The target is a MarR-family DNA-binding transcriptional regulator from Raineyella.

Target sequence: MIEQQSRPIGYWAKHLDTLINRAFEQALQDDDVTRRQWQVLSTLSWGGRSAESLHETLDAFRCDEGDSLDAAIKALEQRGWLVARDGILALTTAGETACEDLRQDVDKVRADMSRGISPEDFRIAVDTLQAMCDNLSPAHKD

Starting binder: QSLKEEAEELYEKAFRLLQKGASKEERKEILREALDIRRRERRQPSPDSEKIERIIEQILDFFGLPYEQ

In silico complex, binder last:
Amino acid sequence: MIEQQSRPIGYWAKHLDTLINRAFEQALQDDDVTRRQWQVLSTLSWGGRSAESLHETLDAFRCDEGDSLDAAIKALEQRGWLVARDGILALTTAGETACEDLRQDVDKVRADMSRGISPEDFRIAVDTLQAMCDNLSPAHKD
Amino acid sequence: QSLKEEAEELYEKAFRLLQKGASKEERKEILREALDIRRRERRQPSPDSEKIERIIEQILDFFGLPYEQ
């Protein structure tokens, strides 16, 4: 029997999501990069893209920080981290280095979260949460 | 060893690297190995295919690598 002070799984899921988001936002703030800027950096780290392609990819995401995608692109360009050439946006060498440094800080969030947890337990936790989400979701029909 | 066991071993390797801080070279090697396992699984699907796909997806998520299915 669960004691009065036990929390249900929904509490823990919401609390963990809140803590992850807070830690992620703190990592971005510590590196003086907005969430929109990180989205652009991480996307372009896989290769250059037209502005249209980047907009199609990223305009679907909600952004609570308030800066526009165009403002983030301009800020990164002014920092010397991306260039526009022949209609293609791509990271400069400095941008790639900045992205790598920032990724290490972002990755630390997951490293911290996993401390003391075995690989198998972590994998099973993710699989179980996904299965619960699947069980509660409508059928995957188009 | 089975392809599922290969995926599970790679997951453990990736998880340990994430915990101690993976270098760019280490991330690239994990990615290469994960993609190889996925290609082999998709060429010869099995009852384990869905589980292998989920293991590989989690490996790719460790390093924040955007990825097409």

All structures and binding outcomes described here are computed, not measured.

The first candidate makes two mutations in the starting binder, our initial template: K24→R in helix 2 and P66→F in the C-terminal loop. K24 only grazes the target's E100, and P66 its S42. The candidate scores level with the template, so neither mutation is kept. R24 forms a salt bridge with target E96 and F66 lies against target T57 and F61, but these contacts bring no net predicted gain.

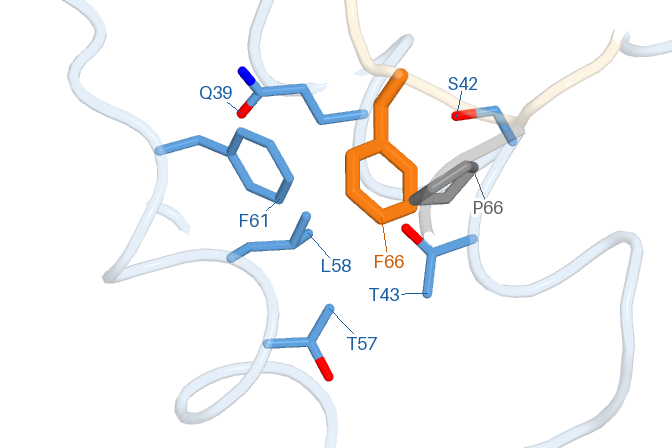
P66→F near target S42, T57 and F61, with the old binder laid onto the new pose; old side chains are gray, new ones orange and target residues blue. In every panel, a dashed line is a polar contact in that particular model; the text follows the consensus of the predictions, so the two can differ.

Next come E8→Y, Q19→F, R54→E and L65→I. On the target, E8 brushes R123, Q19 hydrogen-bonds to S114, R54 pairs with D127 and L65 rests on W46. The modelled interaction gets weaker. Y8 meets R123, I65 stays on W46, and F19 covers target A111, S114 and R115 but cannot hydrogen-bond. E54 puts a negative charge beside D127, which now pairs with binder K51. The lost hydrogen bonds and the charge repulsion are both plausible costs.

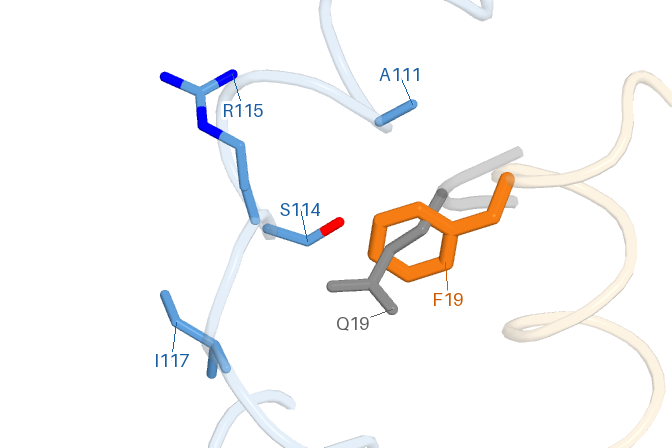
Q19→F beside target A111, S114, R115 and I117.

L65→A, on its own, shortens the loop residue that rests on the target's W46. This candidate scores above the template and replaces it. A65 still contacts W46, so a methyl group appears sufficient here, perhaps because it lets the loop settle more easily against the large indole ring.

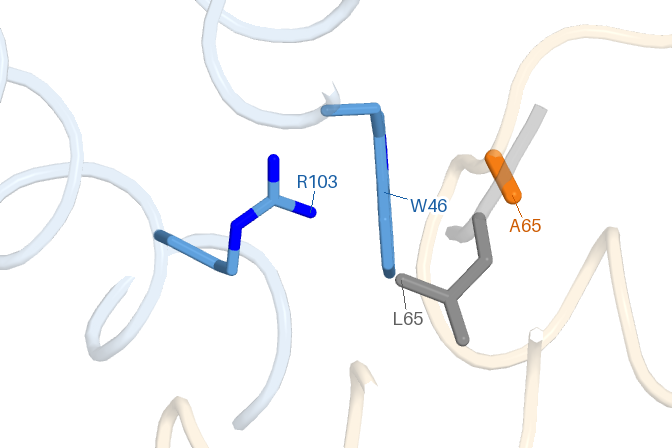
L65→A with target W46 and R103.

In helix 3, I55→L alters a residue that only skims target R123. The modelled interaction weakens, and the template stands. L55 makes fuller contact with R123, while binder Q58 stops leaning on that arginine. Moving the branch point of the side chain may simply trade one contact for another.

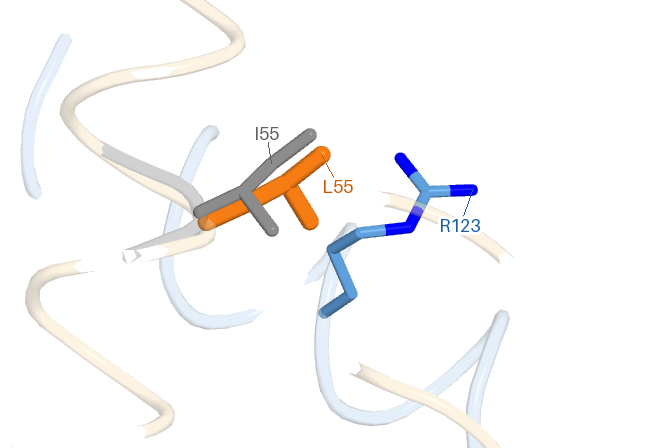
I55→L next to target R123.

F15→V and E57→D are tried together. F15, in helix 1, nestles among target S114, I117, S118, P119 and F122, whereas E57 has no lasting target contact. The result scores far below the template. V15 reaches only P119, and D57 remains off the interface. Binder Y11 also loses its contact with P119 and its hydrogen bond to the target. Valine is probably too small for the space the ring filled, though the mutations are not tested separately.

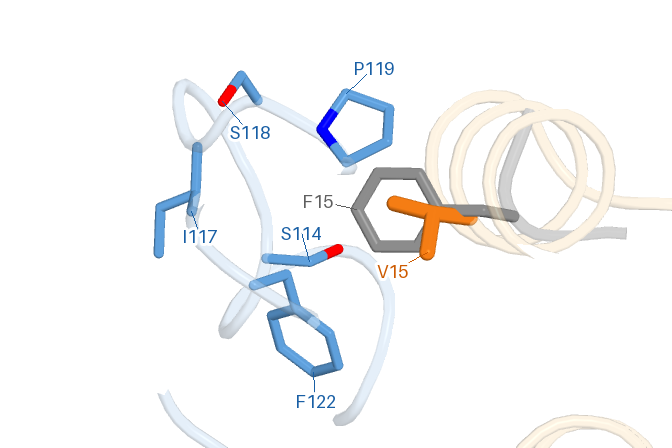
F15→V among target S114, I117, S118, P119 and F122.

The next candidate combines L18→M, G21→M, K51→V and I55→L. L18 lies against target D107 and R110, I55 skims R123, and G21 and K51 make no stable contact. The modelled interaction gets stronger, and all four mutations enter the template.

M21, in the loop after helix 1, now stretches across target Q104, D107, K108 and A111. M18 keeps R110, L55 lies against R123 and V51 just reaches it. Binder Q19 also gains a hydrogen bond to the backbone of target I117. Methionine covering surface that glycine left bare is an appealing explanation, especially as I55→L alone scored lower, but no single mutation can be credited.

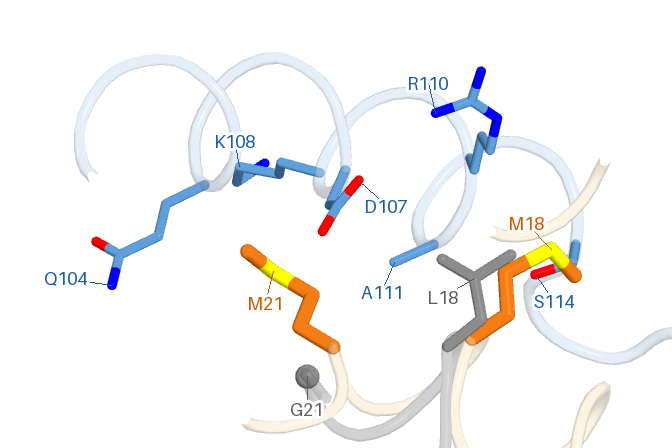
L18→M and G21→M along target Q104, D107, K108, R110 and A111.

E33→Q removes a charge from a helix 2 position that makes no regular contact with the target. The modelled interaction is essentially unchanged, and the template keeps E33. Q33 is likewise off the interface, which probably explains why the charge matters little.

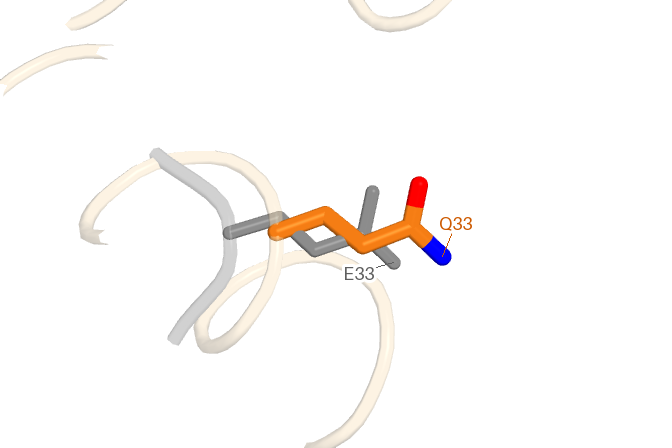
E33→Q, with no target residue close enough to draw.

Y11→F and M18→L both fall in helix 1. Y11 sits against target P119 and R123 and hydrogen-bonds to the R123 backbone, while M18 contacts target R110. The pair scores below the template. F11 and L18 keep the same neighbours, but phenylalanine has no hydroxyl and the hydrogen bond disappears. That is the clearest candidate explanation, although the return to leucine may contribute.

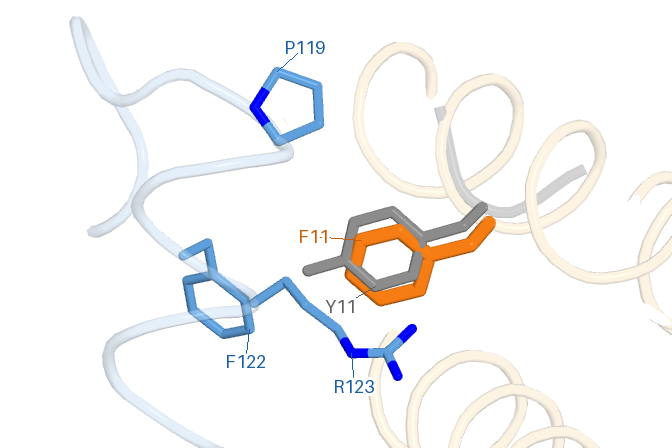
Y11→F with target P119, F122 and R123.

Another set is F15→M, L55→Y, D61→E and F62→Y. F15 occupies the target's S114–F122 patch, L55 meets R123, the D61 backbone hydrogen-bonds to R110, and F62 rests on target F122. Here the modelled interaction gets much weaker. M15 holds only P119, and binder E8 loses a salt bridge it had with R123. Y55 and Y62 keep their partners, and the backbone bond to R110 passes from position 61 to 62. Poorer filling around position 15 is likely part of the cost.

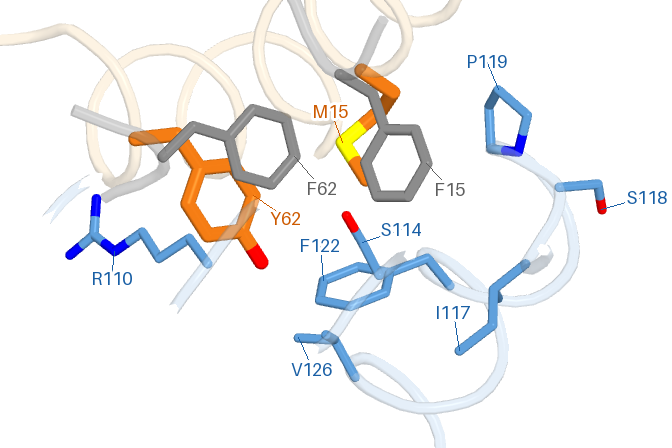
F15→M and F62→Y near target R110, S114, I117, P119 and F122.

Y11→F returns with Q19→N, R27→H and E57→F. Y11 bonds to the backbone of target R123, and Q19 to that of S114 and I117. R27 pairs with target E100 and lies along R103, and E57 is off the interface. This candidate falls far below the template. F11 lacks the hydroxyl, the shorter N19 and H27 make only glancing contacts, and F57 finds no partner. The E8 salt bridge goes too. Losing so many polar anchors at once probably outweighs the new contacts elsewhere around target S45 and W46.

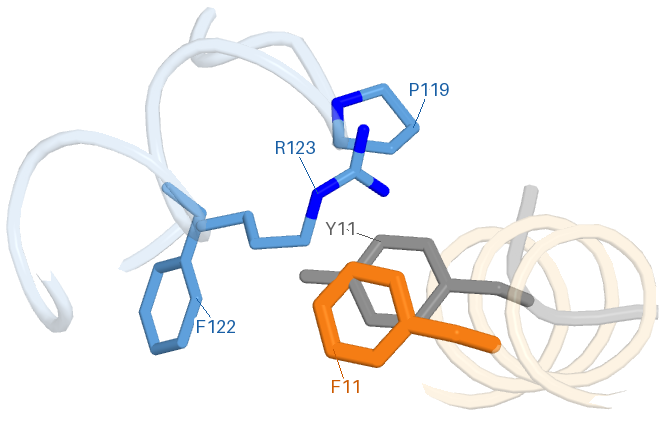
Y11→F beside target P119, F122 and R123.

E12→V and L31→V place valines where the binder meets target P119 and W46, respectively. The modelled interaction strengthens, making this the new template. Both valines retain those partners. A nonpolar side chain may suit the proline ring better than a carboxylate does, and a smaller one may fit better beside W46, echoing L65→A. Either or both could be responsible.

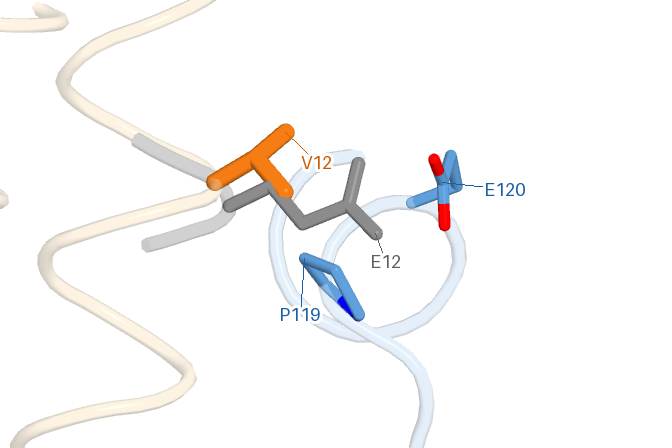
E12→V with target P119 and E120.

The following candidate carries Q19→E, M21→F, F62→T and F63→Y. Q19 bonds to the target backbone at S114 and I117, M21 spans Q104 to A111, F62 rests on F122, and the F63 backbone bonds to R103. It scores far below the template, and no reliable binding pose emerges, so new contacts cannot be assigned. In general, glutamate cannot donate hydrogen bonds as glutamine does, and threonine covers much less surface than phenylalanine; either could matter here.

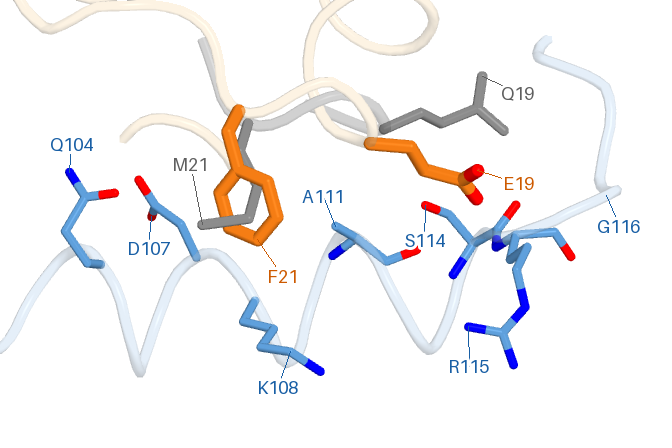
M21→F and Q19→E near target D107, K108, A111 and S114, with the variant laid onto the earlier design's pose.

F15→M is now tested alone, replacing the ring that sits among target S114, I117, S118, P119 and F122. The modelled interaction gets weaker. M15 reaches most of the patch this time but misses S114. Together with the valine candidate, this suggests that a broad, rigid ring fills the site better than a smaller or more flexible hydrophobic side chain.

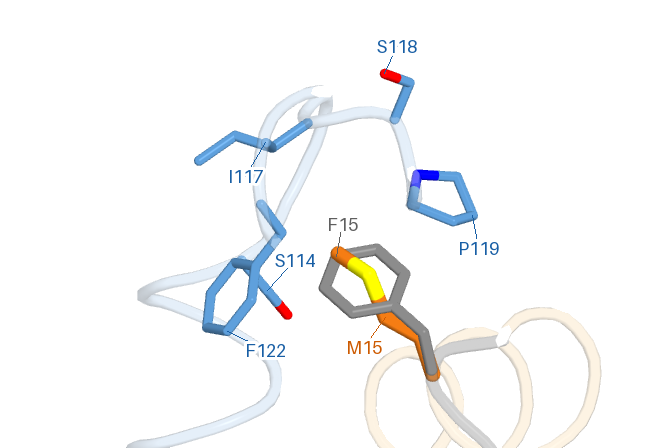
F15→M against target S114, I117, S118, P119 and F122.

E8→D shortens the acid paired with target R123, and F62→Y adds a hydroxyl to the ring on target F122. Together they score below the template. D8 keeps the salt bridge and Y62 stays on F122, so the contacts offer no clear explanation.

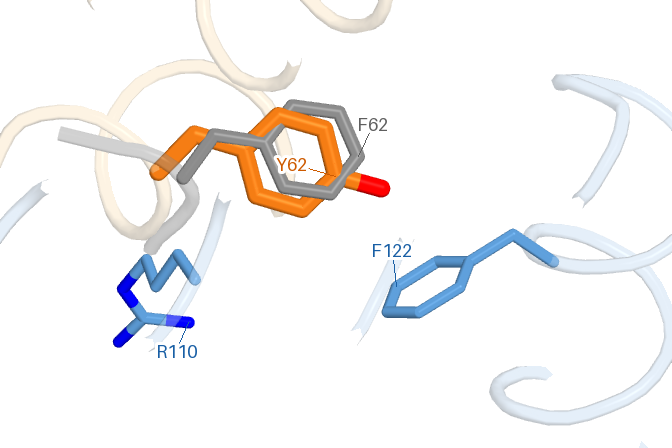
F62→Y with target R110 and F122.

M18→A comes with F63→Y. M18 lies against target R110, and F63 bonds through its backbone to target R103. The modelled interaction is weaker with these mutations. Y63 preserves the backbone bond, but A18 only brushes R110 and A111. Position 18 may need a longer side chain to reach the nonpolar stem of the arginine, though a cost from the tyrosine cannot be excluded.

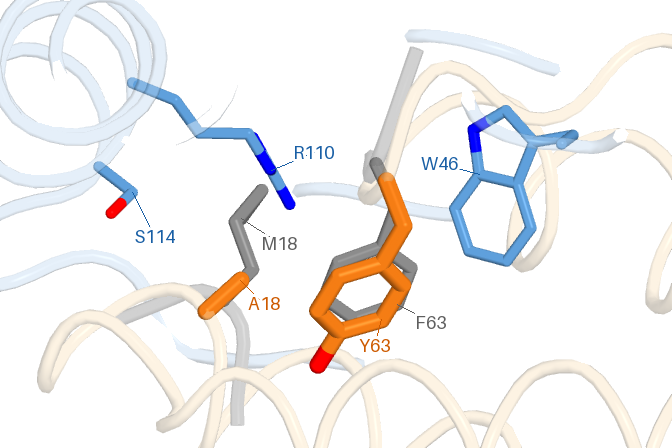
F63→Y and M18→A near target W46, R110 and S114.

R16→M, R27→I, F63→Y and G64→A form the next candidate. R16 grazes target P119, and R27 contacts W46 and R103 while pairing with E100. The backbones of F63 and G64 bond to target R103 and S42, respectively. The candidate scores below the template.

M16 gains fuller contact with P119, and I27 keeps W46 and R103 but cannot pair with E100. The backbone bonds from 63 and 64 vanish, as do the D61 bond to R110 and the E8 salt bridge. These polar losses seem to outweigh removing a positive charge from beside R103.

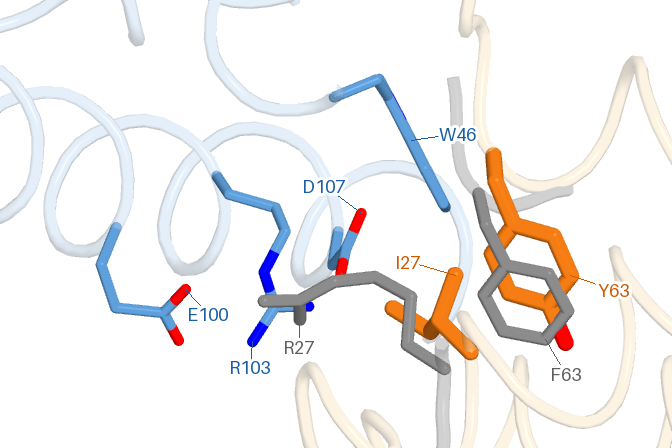
R27→I and F63→Y among target W46, E100, R103 and D107.

R16→F alone puts an aromatic ring at the helix 1 position that grazes target P119. The candidate scores about even with the template and is not adopted. F16 does settle against P119, but binder Y11, V12 and F15 already surround that proline, so further coverage may add little.

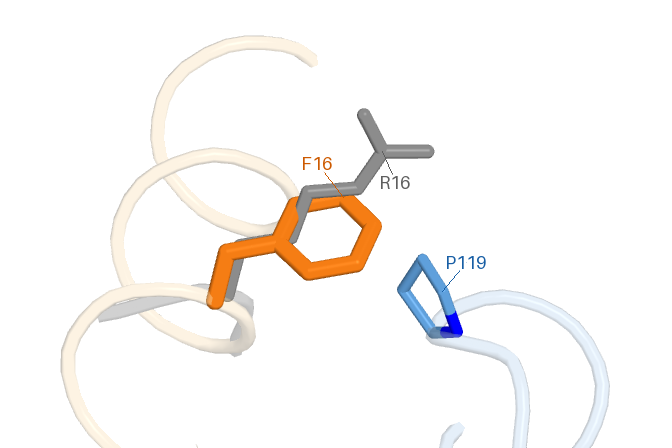
R16→F beside target P119.

Q19→M, V31→M, V51→I and Q69→M are introduced together. Q19 bonds to the backbone of target S114 and I117, V31 rests on W46, and V51 and Q69 lightly touch R123 and R49, respectively. The modelled interaction becomes much weaker, and the binder's placement is too uncertain to read contacts from. Methionine cannot reproduce the hydrogen bonds of Q19, and extra bulk at 31 might crowd W46, but both explanations are tentative.

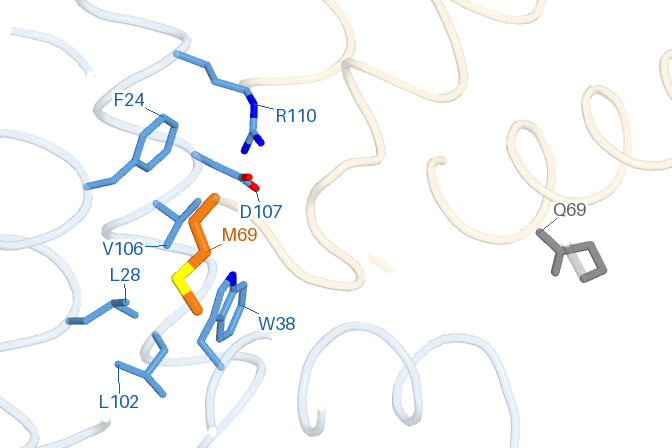
Q69→M near target W38, L102, V106 and R110, with the variant laid onto the earlier design's pose.

K28→R keeps the positive charge at a helix 2 position that just reaches target W46. The modelled interaction holds about steady, and the template stays as it is. R28 lies against W46 and hydrogen-bonds to the backbone of target S45, while binder P66 gains contacts with T43 and R49. Why these additions bring no predicted benefit is unclear.

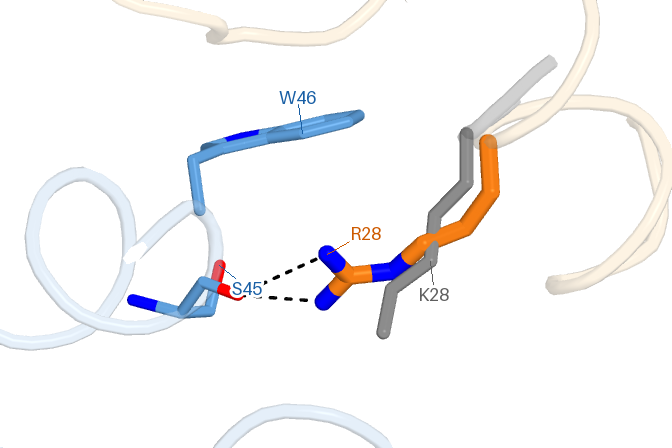
K28→R with target S45 and W46.

The best design overall is the template carrying E12→V, L18→M, G21→M, L31→V, K51→V, I55→L and L65→A. It scores far above the starting binder, and its interface is predicted with confidence.

Final binder: QSLKEEAEELYVKAFRLMQKMASKEERKEIVREALDIRRRERRQPSPDSEVIERLIEQILDFFGAPYEQ

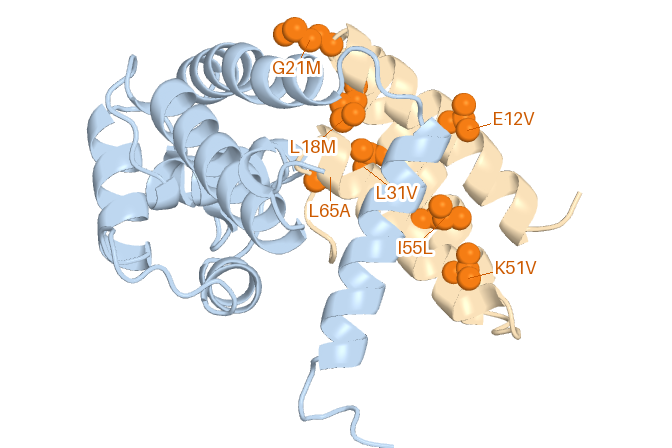
The whole final complex, with the target pale blue, the binder pale orange and side chains that differ from the start as orange spheres.

The predictions favor a binder that covers the target's S114–R123 stretch with aromatic rings and well-placed polar groups. The best-supported choice is phenylalanine at binder position 15, with F62 against target F122 and V12 on P119. Y11 and Q19 supply hydrogen bonds to the target backbone, and E8 pairs with R123. Every candidate replacing Y11 or Q19 scores lower, though always in company with other mutations.

Along the target's Q104–A111 surface, the predictions favor long, flexible side chains, as in binder M18 and M21. Beside target W46 they favor small nonpolar ones: alanine at 65 and, less certainly, valine at 31. Binder R27 offers a positive charge to target E100, and the backbone at 61, 63 and 64 bonds to target R110, R103 and S42.

The changes to avoid, on these predictions, are removing the ring at 15, trading away hydrogen bonds and salt bridges for nonpolar contact, and probably placing an acid next to target D127. Extra contacts at the rim, from binder positions 16, 24, 28 and 66, do not by themselves improve predicted binding.